Client: The target is a Bet v I/Major latex protein domain-containing protein. What chemical problem does the site pose?

Consultant: It mixes an exposed strand edge, polar side chains and nonpolar patches. A binder must replace the hydrogen bonds to water that it displaces while fitting closely around them. All structures and binding changes here come from a computational model, not from measurement.

Client: The target sequence is: MAPLKGKVETEIEIKAPAEKFYNIFNSRAHHVPNISPGSIQGVQVHEGDWKTHGSIKSWNYTVGDEVGVFKEKVEYNDENKSITLNGVEGDVFKYFKSFKPVYQFTQKDEGSIATLSIAYEKLNDNVAAPDKYVGLMVNIVKDLDAHFIKA

The starting binder is: LAEALLDFLREIAEEQGQSTLVRDFDDFAELVREGGELSAELEVEEGEDEAGVLVFLSLRLPSGSRIKAAFYFRVSLEQAERLRRLVEELAR

Structure prediction before any mutation:
């Protein structure tokens, strides 16, 4: 029997400083649709404000031919420059019992490392691991990096 | 005026196959009909044949709660102009 709980993770090298990536998520999420429109078409704050720790946000996303909504309660870790999206509602819950993406940004001497992961629990054995959603996270981060380098 | 803006945004979203945005604009329209107050701002970047528009919406519910949202579309120059007019009319 394949395990229902798991984690998928990838790392990518990026050129902009880690703090820029962290700050987009912790205070300027409303600009992400403009920066990565192929991935994110909209974002709403349902509880709190754009900067509020523990705010409730929903994201309108596209991955391949799938359009969906993901609603999450955000946790920020300023020390580690990580953002945890604790999933509460959305289209992925048709297939997953839990779904928790994490963006972590680590500063290097030149550029940074983005560590992108999803901790999950599948509803059943027929559900694929969420690798395509990690790919969506990679695309968002690549678009952010390109945006920051041109600014 | 609020419903006119939301109806037009819905049309754009539907045209572009953005079904989750269609549902969001329908939900916002229902909240407006129930007494919610909508405000909007627009940032437009015009290109040669089309524009990128970032639409900021703020909805104040009768309870005093507030929803804030941002949506991005690439639209025709004609659509961008109509959005600009609708947002201006709403601001009055």
């Amino acid at each position: 029997m394949a395990p229902l709980k798991g984690k998928v993770e990838t790392e990518i090298e990026i050129k902009a400083p880690a703090e820029k990536f962290y700050n987009i998520f912790n205070s300027r999420a409303h600009h992400v649709p403009n920066i990565s429109p192929g991935s994110i078409q909209g974002v709403q704050v349902h509880e709190g404000d754009w900067k509020t720790h523990g705010s409730i946000k929903s994201w309108n996303y596209t991955v391949g031919d799938e359009v969906g909504v993901f609603k999450e309660k955000v946790e920020y870790n300023d020390e580690n420059k990580s953002i945890t999206l604790n999933g509460v509602e959305g289209d992925v819950f048709k297939y997953f019992k839990s779904f928790k993406p994490v963006y972590q940004f680590t500063q290097k001497d030149e550029g940074s490392i983005a560590t992108l992961s999803i901790a999950y629990e599948k509803l059943n054995d027929n559900v694929a691991a969420p690798d395509k959603y990690v790919g969506l996270m990679v695309n968002i981060v690549k678009d952010l990096d390109a945006h920051f380098i041109k600014a | 005026l609020a419903e006119a803006l939301l109806d037009f945004l819905r049309e754009i979203a539907e045209e572009q196959g953005q079904s989750t945005l269609v549902r969001d604009f329908d939900d916002f329209a229902e909240l407006v009909r129930e007494g919610g107050e909508l405000s909007a701002e627009l940032e437009v970047e015009e290109g040669e044949d089309e524009a990128g528009v970032l639409v900021f919406l703020s909805l104040r519910l009768p309870s005093g709660s507030r929803i804030k949202a941002a949506f991005y579309f690439r639209v025709s120059l004609e659509q961008a102009e109509r959005l600009r007019r609708l947002v201006e009319e709403l601001a009055r």

Each trial mutates the template, the best binder so far. Does T20N reduce its predicted affinity?

Consultant: Yes, greatly. In the binder's second helix, Thr20 hydrogen-bonds to target Asn60 and rests against Val67, Gly68 and Val69. Asn20 bonds to the Gly68 backbone instead and loses Asn60 and Val69. Binder Arg23 gains a salt bridge to target Asp91, apparently too little compensation.

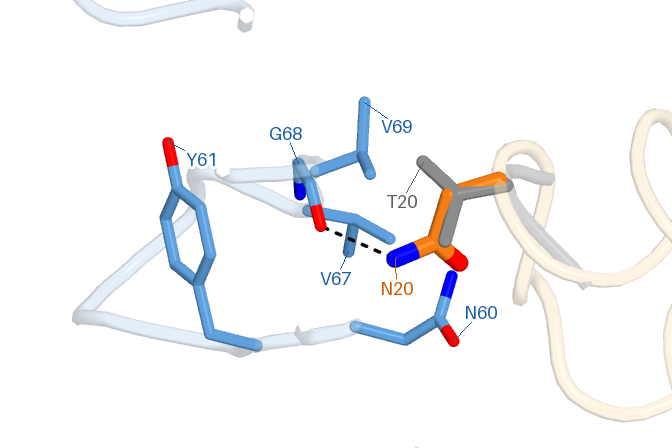
T20N, with the old side chain gray, the new one orange, and target residues including Asn60 and Val69 blue. Throughout, dashed lines are the polar contacts of just the one model drawn; only those that persist from model to model count as bonds in the text.

Client: Is a variant with T20G, F28W, L54K and R66M predicted to bind more strongly or more weakly?

Consultant: Much more weakly. Gly20, lacking a side chain, loses the Asn60 bond and only grazes the target's valines. Trp28 adds a hydrogen bond to target Gln44, but binder Phe56 and Phe71 lose contacts. Lys54 and Met66 keep their predecessors' partners. No mutation can be blamed individually.

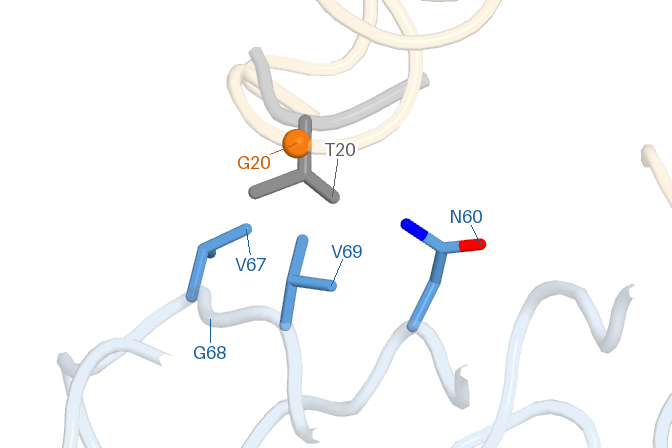
T20G beside target Asn60, Val67, Gly68 and Val69.

Client: In the model, do Q18R, D24E, F56Q and K68E tighten or loosen the complex?

Consultant: They loosen it considerably. Binder Lys68 forms a salt bridge with target Asp49, whereas Glu68 brings a like charge and loses that contact. Gln56 hardly reaches target His30, which Phe56 covers, and Glu24 drops the bond to target Gln44. Several losses probably add up.

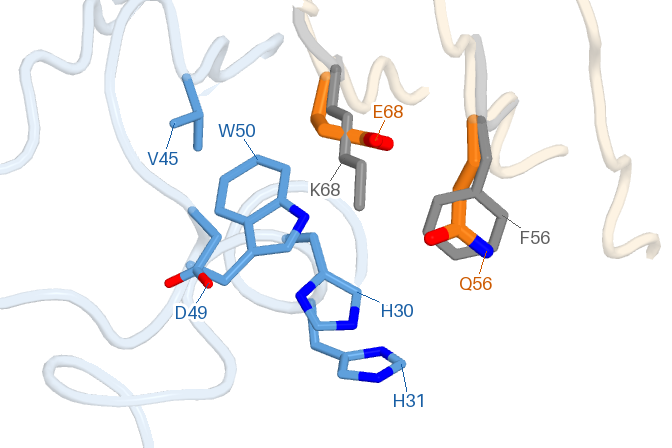
K68E and F56Q near target His30, Asp49 and Trp50.

Client: Do L21A, F28L, K68Y and A70E make the predicted association less stable?

Consultant: Yes, far less, and the binder docks differently. In the template, its third strand pairs with the target's edge, residue 68 with Val45 and Ala70 with Val43. Now Tyr68 pairs with target Lys7, while Ala21 and Glu70 have no lasting partners. A charge replacing small Ala70 may disrupt the pairing, but it isn't tested alone.

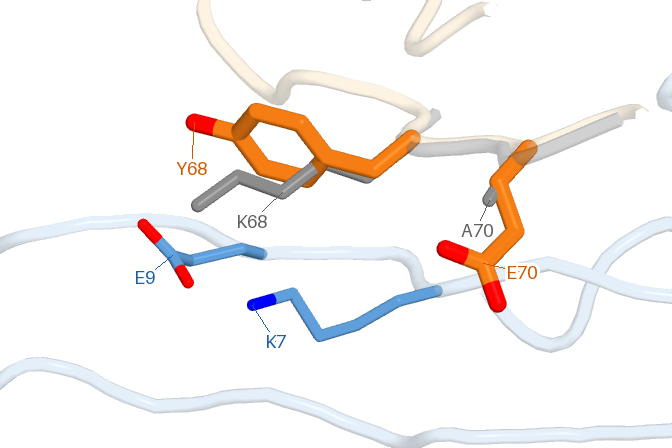
K68Y and A70E with target Lys7 and Glu9, the old binder laid onto the new pose.

Client: Does D24V reduce predicted affinity?

Consultant: No, it raises it, and this becomes the template. In the second helix, Asp24 hydrogen-bonds to target Gln44 and Asn60. Val24 simply leans against Gln44, and binder Phe28 loses touch with that residue. Perhaps those bonds don't repay the cost of stripping water from a carboxylate.

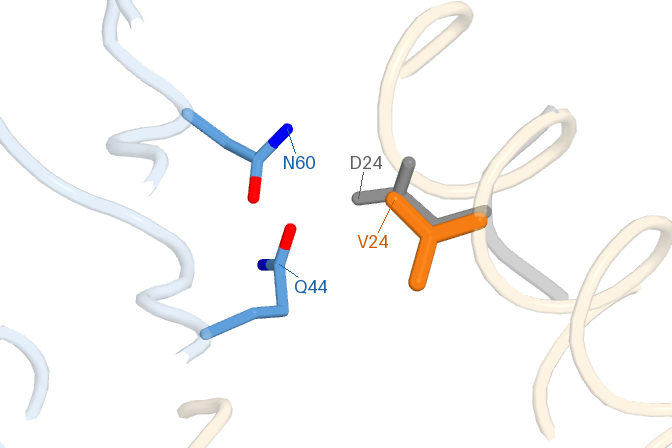
D24V beside target Gln44 and Asn60.

Client: Which better describes the variant with L54N, A69S, A70M and F71L: a stronger predicted binder, or a weaker one?

Consultant: A much weaker one. Asn54 and Ser69 add hydrogen bonds to target Asn34 and Gln44. However, Leu71 only skims Gly42 and Gln44, where Phe71 sits closely, and binder Thr20, Phe56 and Lys68 all lose contacts. Met70 keeps its backbone pairing, though its bulk might push neighbours away.

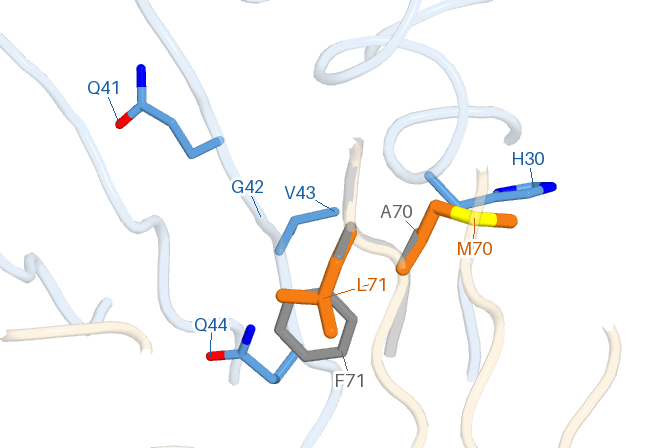
A70M and F71L near target His30, Gly42, Val43 and Gln44.

Client: Does L57Y tighten or loosen the modelled complex?

Consultant: It loosens it. Neither side chain at this second-strand position touches the target consistently, and binder Phe56 even gains target His31. The contacts don't explain the loss.

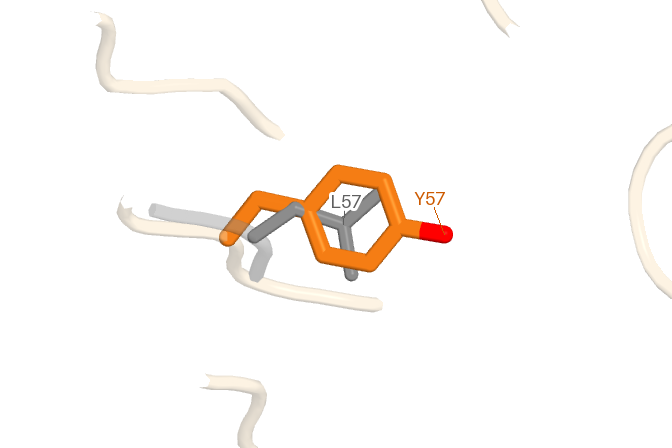
L57Y, with no target residue close enough to draw.

Client: Do L54M, K68Y, A69S and F71T destabilize the predicted association?

Consultant: No, it becomes more stable, and all four enter the template. Met54 reaches target Pro33 as well as Leu54's partner, Asn34. Tyr68 gives up lysine's salt bridge but keeps the backbone pairing and lies against target Val45, Asp49 and Trp50. Ser69 hydrogen-bonds to Gln44, Thr71 retains only Gly42, and binder Ala70 gains Trp50. Broader nonpolar contact plausibly helps, but the credit is shared: K68Y and A69S also appear in poorer combinations.

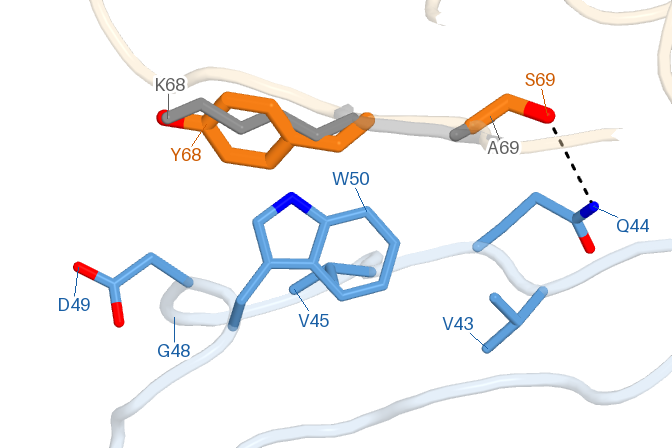
K68Y and A69S near target Gln44, Val45, Asp49 and Trp50.

Client: Do L21M, F56L, A70N and Y72K lower predicted affinity?

Consultant: Yes, sharply. Leu56 loses target His30, and Asn70 bonds to the His30 backbone but leaves Trp50. Lys72 gives up tyrosine's contact with target Pro37 and bonds to Asn34, while Met21 adds Gln41. The new polar bonds seem not to offset the lost contact with rings.

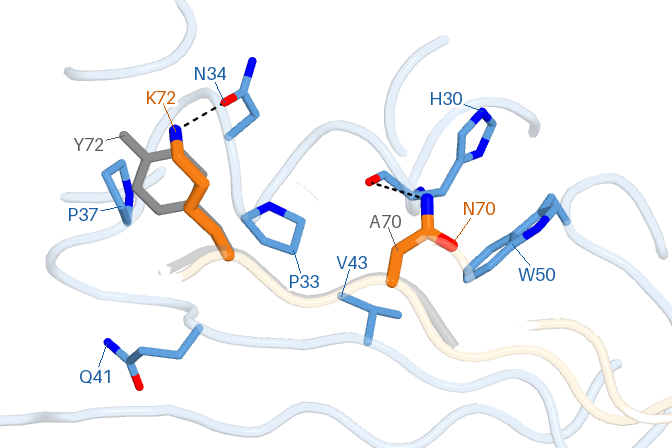
A70N and Y72K near target His30, Asn34, Pro37 and Trp50.

Client: Is T20L a stronger or weaker binder in the model?

Consultant: A weaker one. Leu20 keeps target Val67 and Gly68 but loses Val69 and cannot hydrogen-bond to Asn60. Binder Gln18 and Thr71 also lose contacts. Every replacement tried here forfeits the Asn60 bond, suggesting that threonine's hydroxyl and compact shape suit this spot.

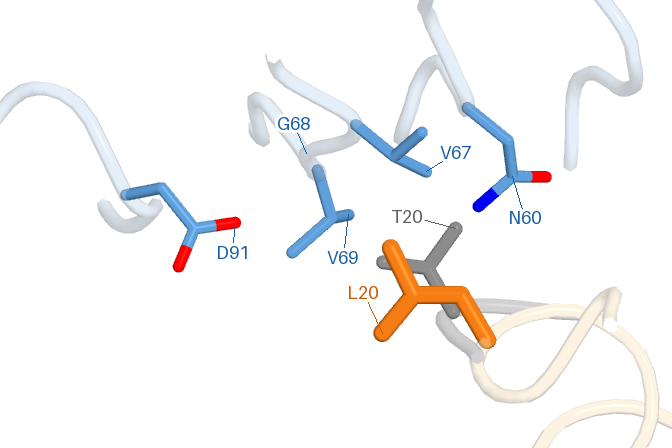
T20L beside target Asn60, Val67, Gly68 and Val69.

Client: Does Y72M tighten or loosen the predicted complex?

Consultant: Neither appreciably, so the template stays. Binder Tyr72 covers target Pro33, Asn34 and Pro37. Met72 keeps only Pro33, along with the backbone bond to Gln41.

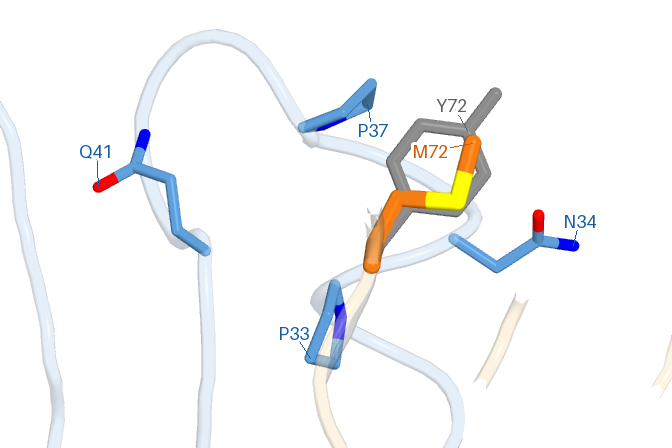
Y72M near target Pro33, Asn34, Pro37 and Gln41.

Client: Does Y72N make the modelled association less stable?

Consultant: No, stability is about the same, and Tyr72 remains. Small, polar Asn72 keeps the same contacts as methionine, so the backbone pairing probably matters more than the ring.

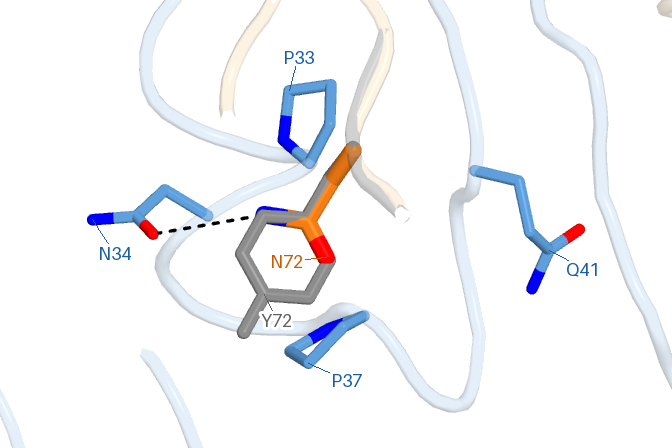
Y72N near target Pro33, Asn34, Pro37 and Gln41.

Client: Do L21N, A70L, T71N and Y72Q reduce predicted affinity?

Consultant: Yes, greatly, and the model cannot place the binder reliably. The template's Leu21 touches target Asn60, and residues 70 to 72 line the paired strand. Crowding by Leu70 is conceivable, but there are no dependable new contacts to show it.

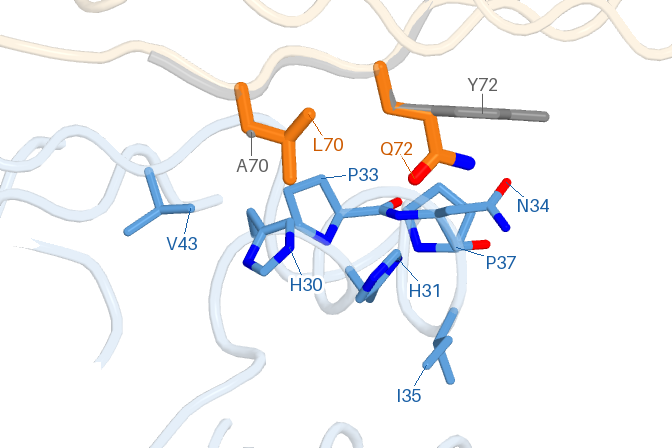
A70L and Y72Q near target His30, Pro33 and Val43, the variant laid onto the earlier design's pose.

Client: Is V24S predicted to be stronger or weaker?

Consultant: Neither; it binds about equivalently, and Val24 stays. Ser24 only brushes target Gln44, binder Ser69 loses its bond there, and binder Leu21 gains target Gln41. Since serine serves too, the earlier gain may owe more to removing aspartate than to adding valine.

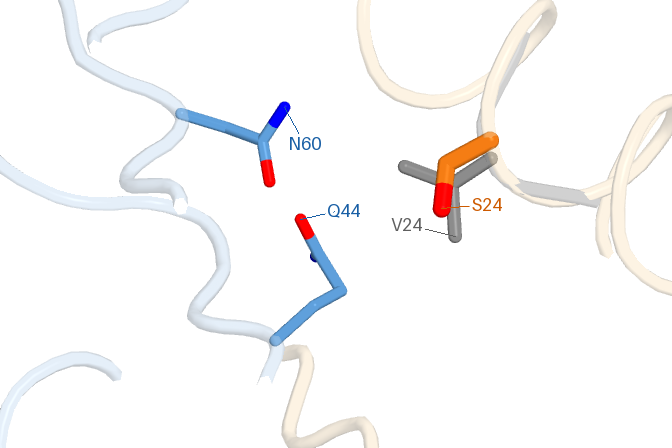
V24S beside target Gln44 and Asn60.

Client: Does E45L tighten or loosen the modelled complex?

Consultant: Neither, so it isn't kept. Glu45, on the binder's first strand, only grazes target Asn34, and Leu45 has no regular partner. Little seems at stake there.

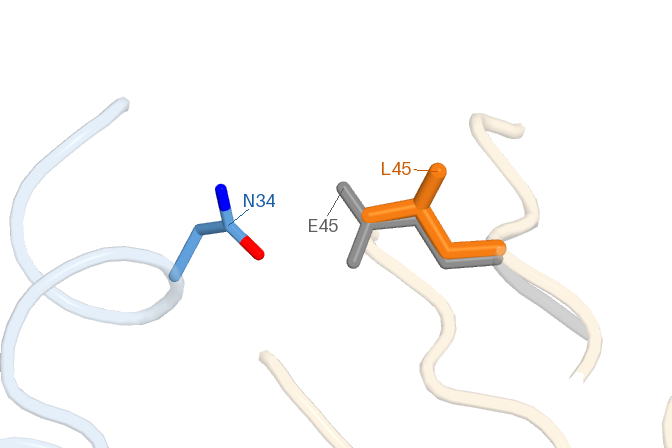
E45L near target Asn34.

Client: Which design is best overall?

Consultant: The one carrying D24V, L54M, K68Y, A69S and F71T. It is predicted to bind far better than the start, with a confidently modelled interface: LAEALLDFLREIAEEQGQSTLVRVFDDFAELVREGGELSAELEVEEGEDEAGVMVFLSLRLPSGSRIYSATYFRVSLEQAERLRRLVEELAR

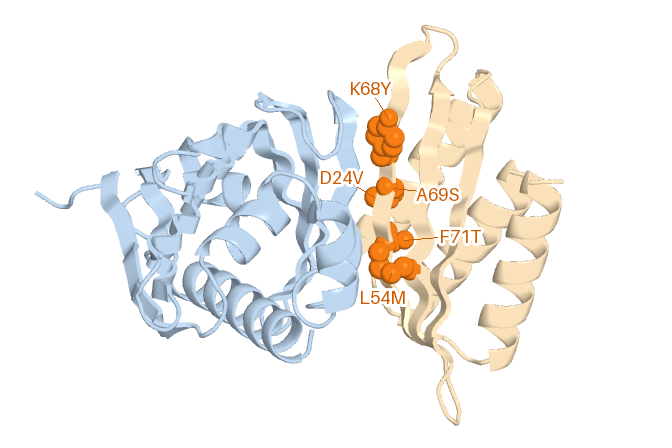
The final complex, with the target pale blue, the binder pale orange and the changed side chains as orange spheres.

Client: What does this target want from a binder?

Consultant: The predictions favor a paired strand, with binder positions 68, 70 and 72 bonding through their backbones to target Val45, Val43 and Gln41. They favor threonine at 20, between target Asn60 and the valines, and a small uncharged residue at 24. Tyr68 against target Trp50, Met54 over Pro33, Ser69 at Gln44 and Thr71 at Gly42 work well as a set, while position 72 tolerates methionine or asparagine.

Keep small Ala70 and aromatic Phe56 against target His30, since every replacement fares poorly, though always alongside other mutations. Avoid tyrosine at 57, aspartate at 24 and, tentatively, negative charge facing target Asp49. Above all, the predictions discourage trading close fit for extra hydrogen bonds.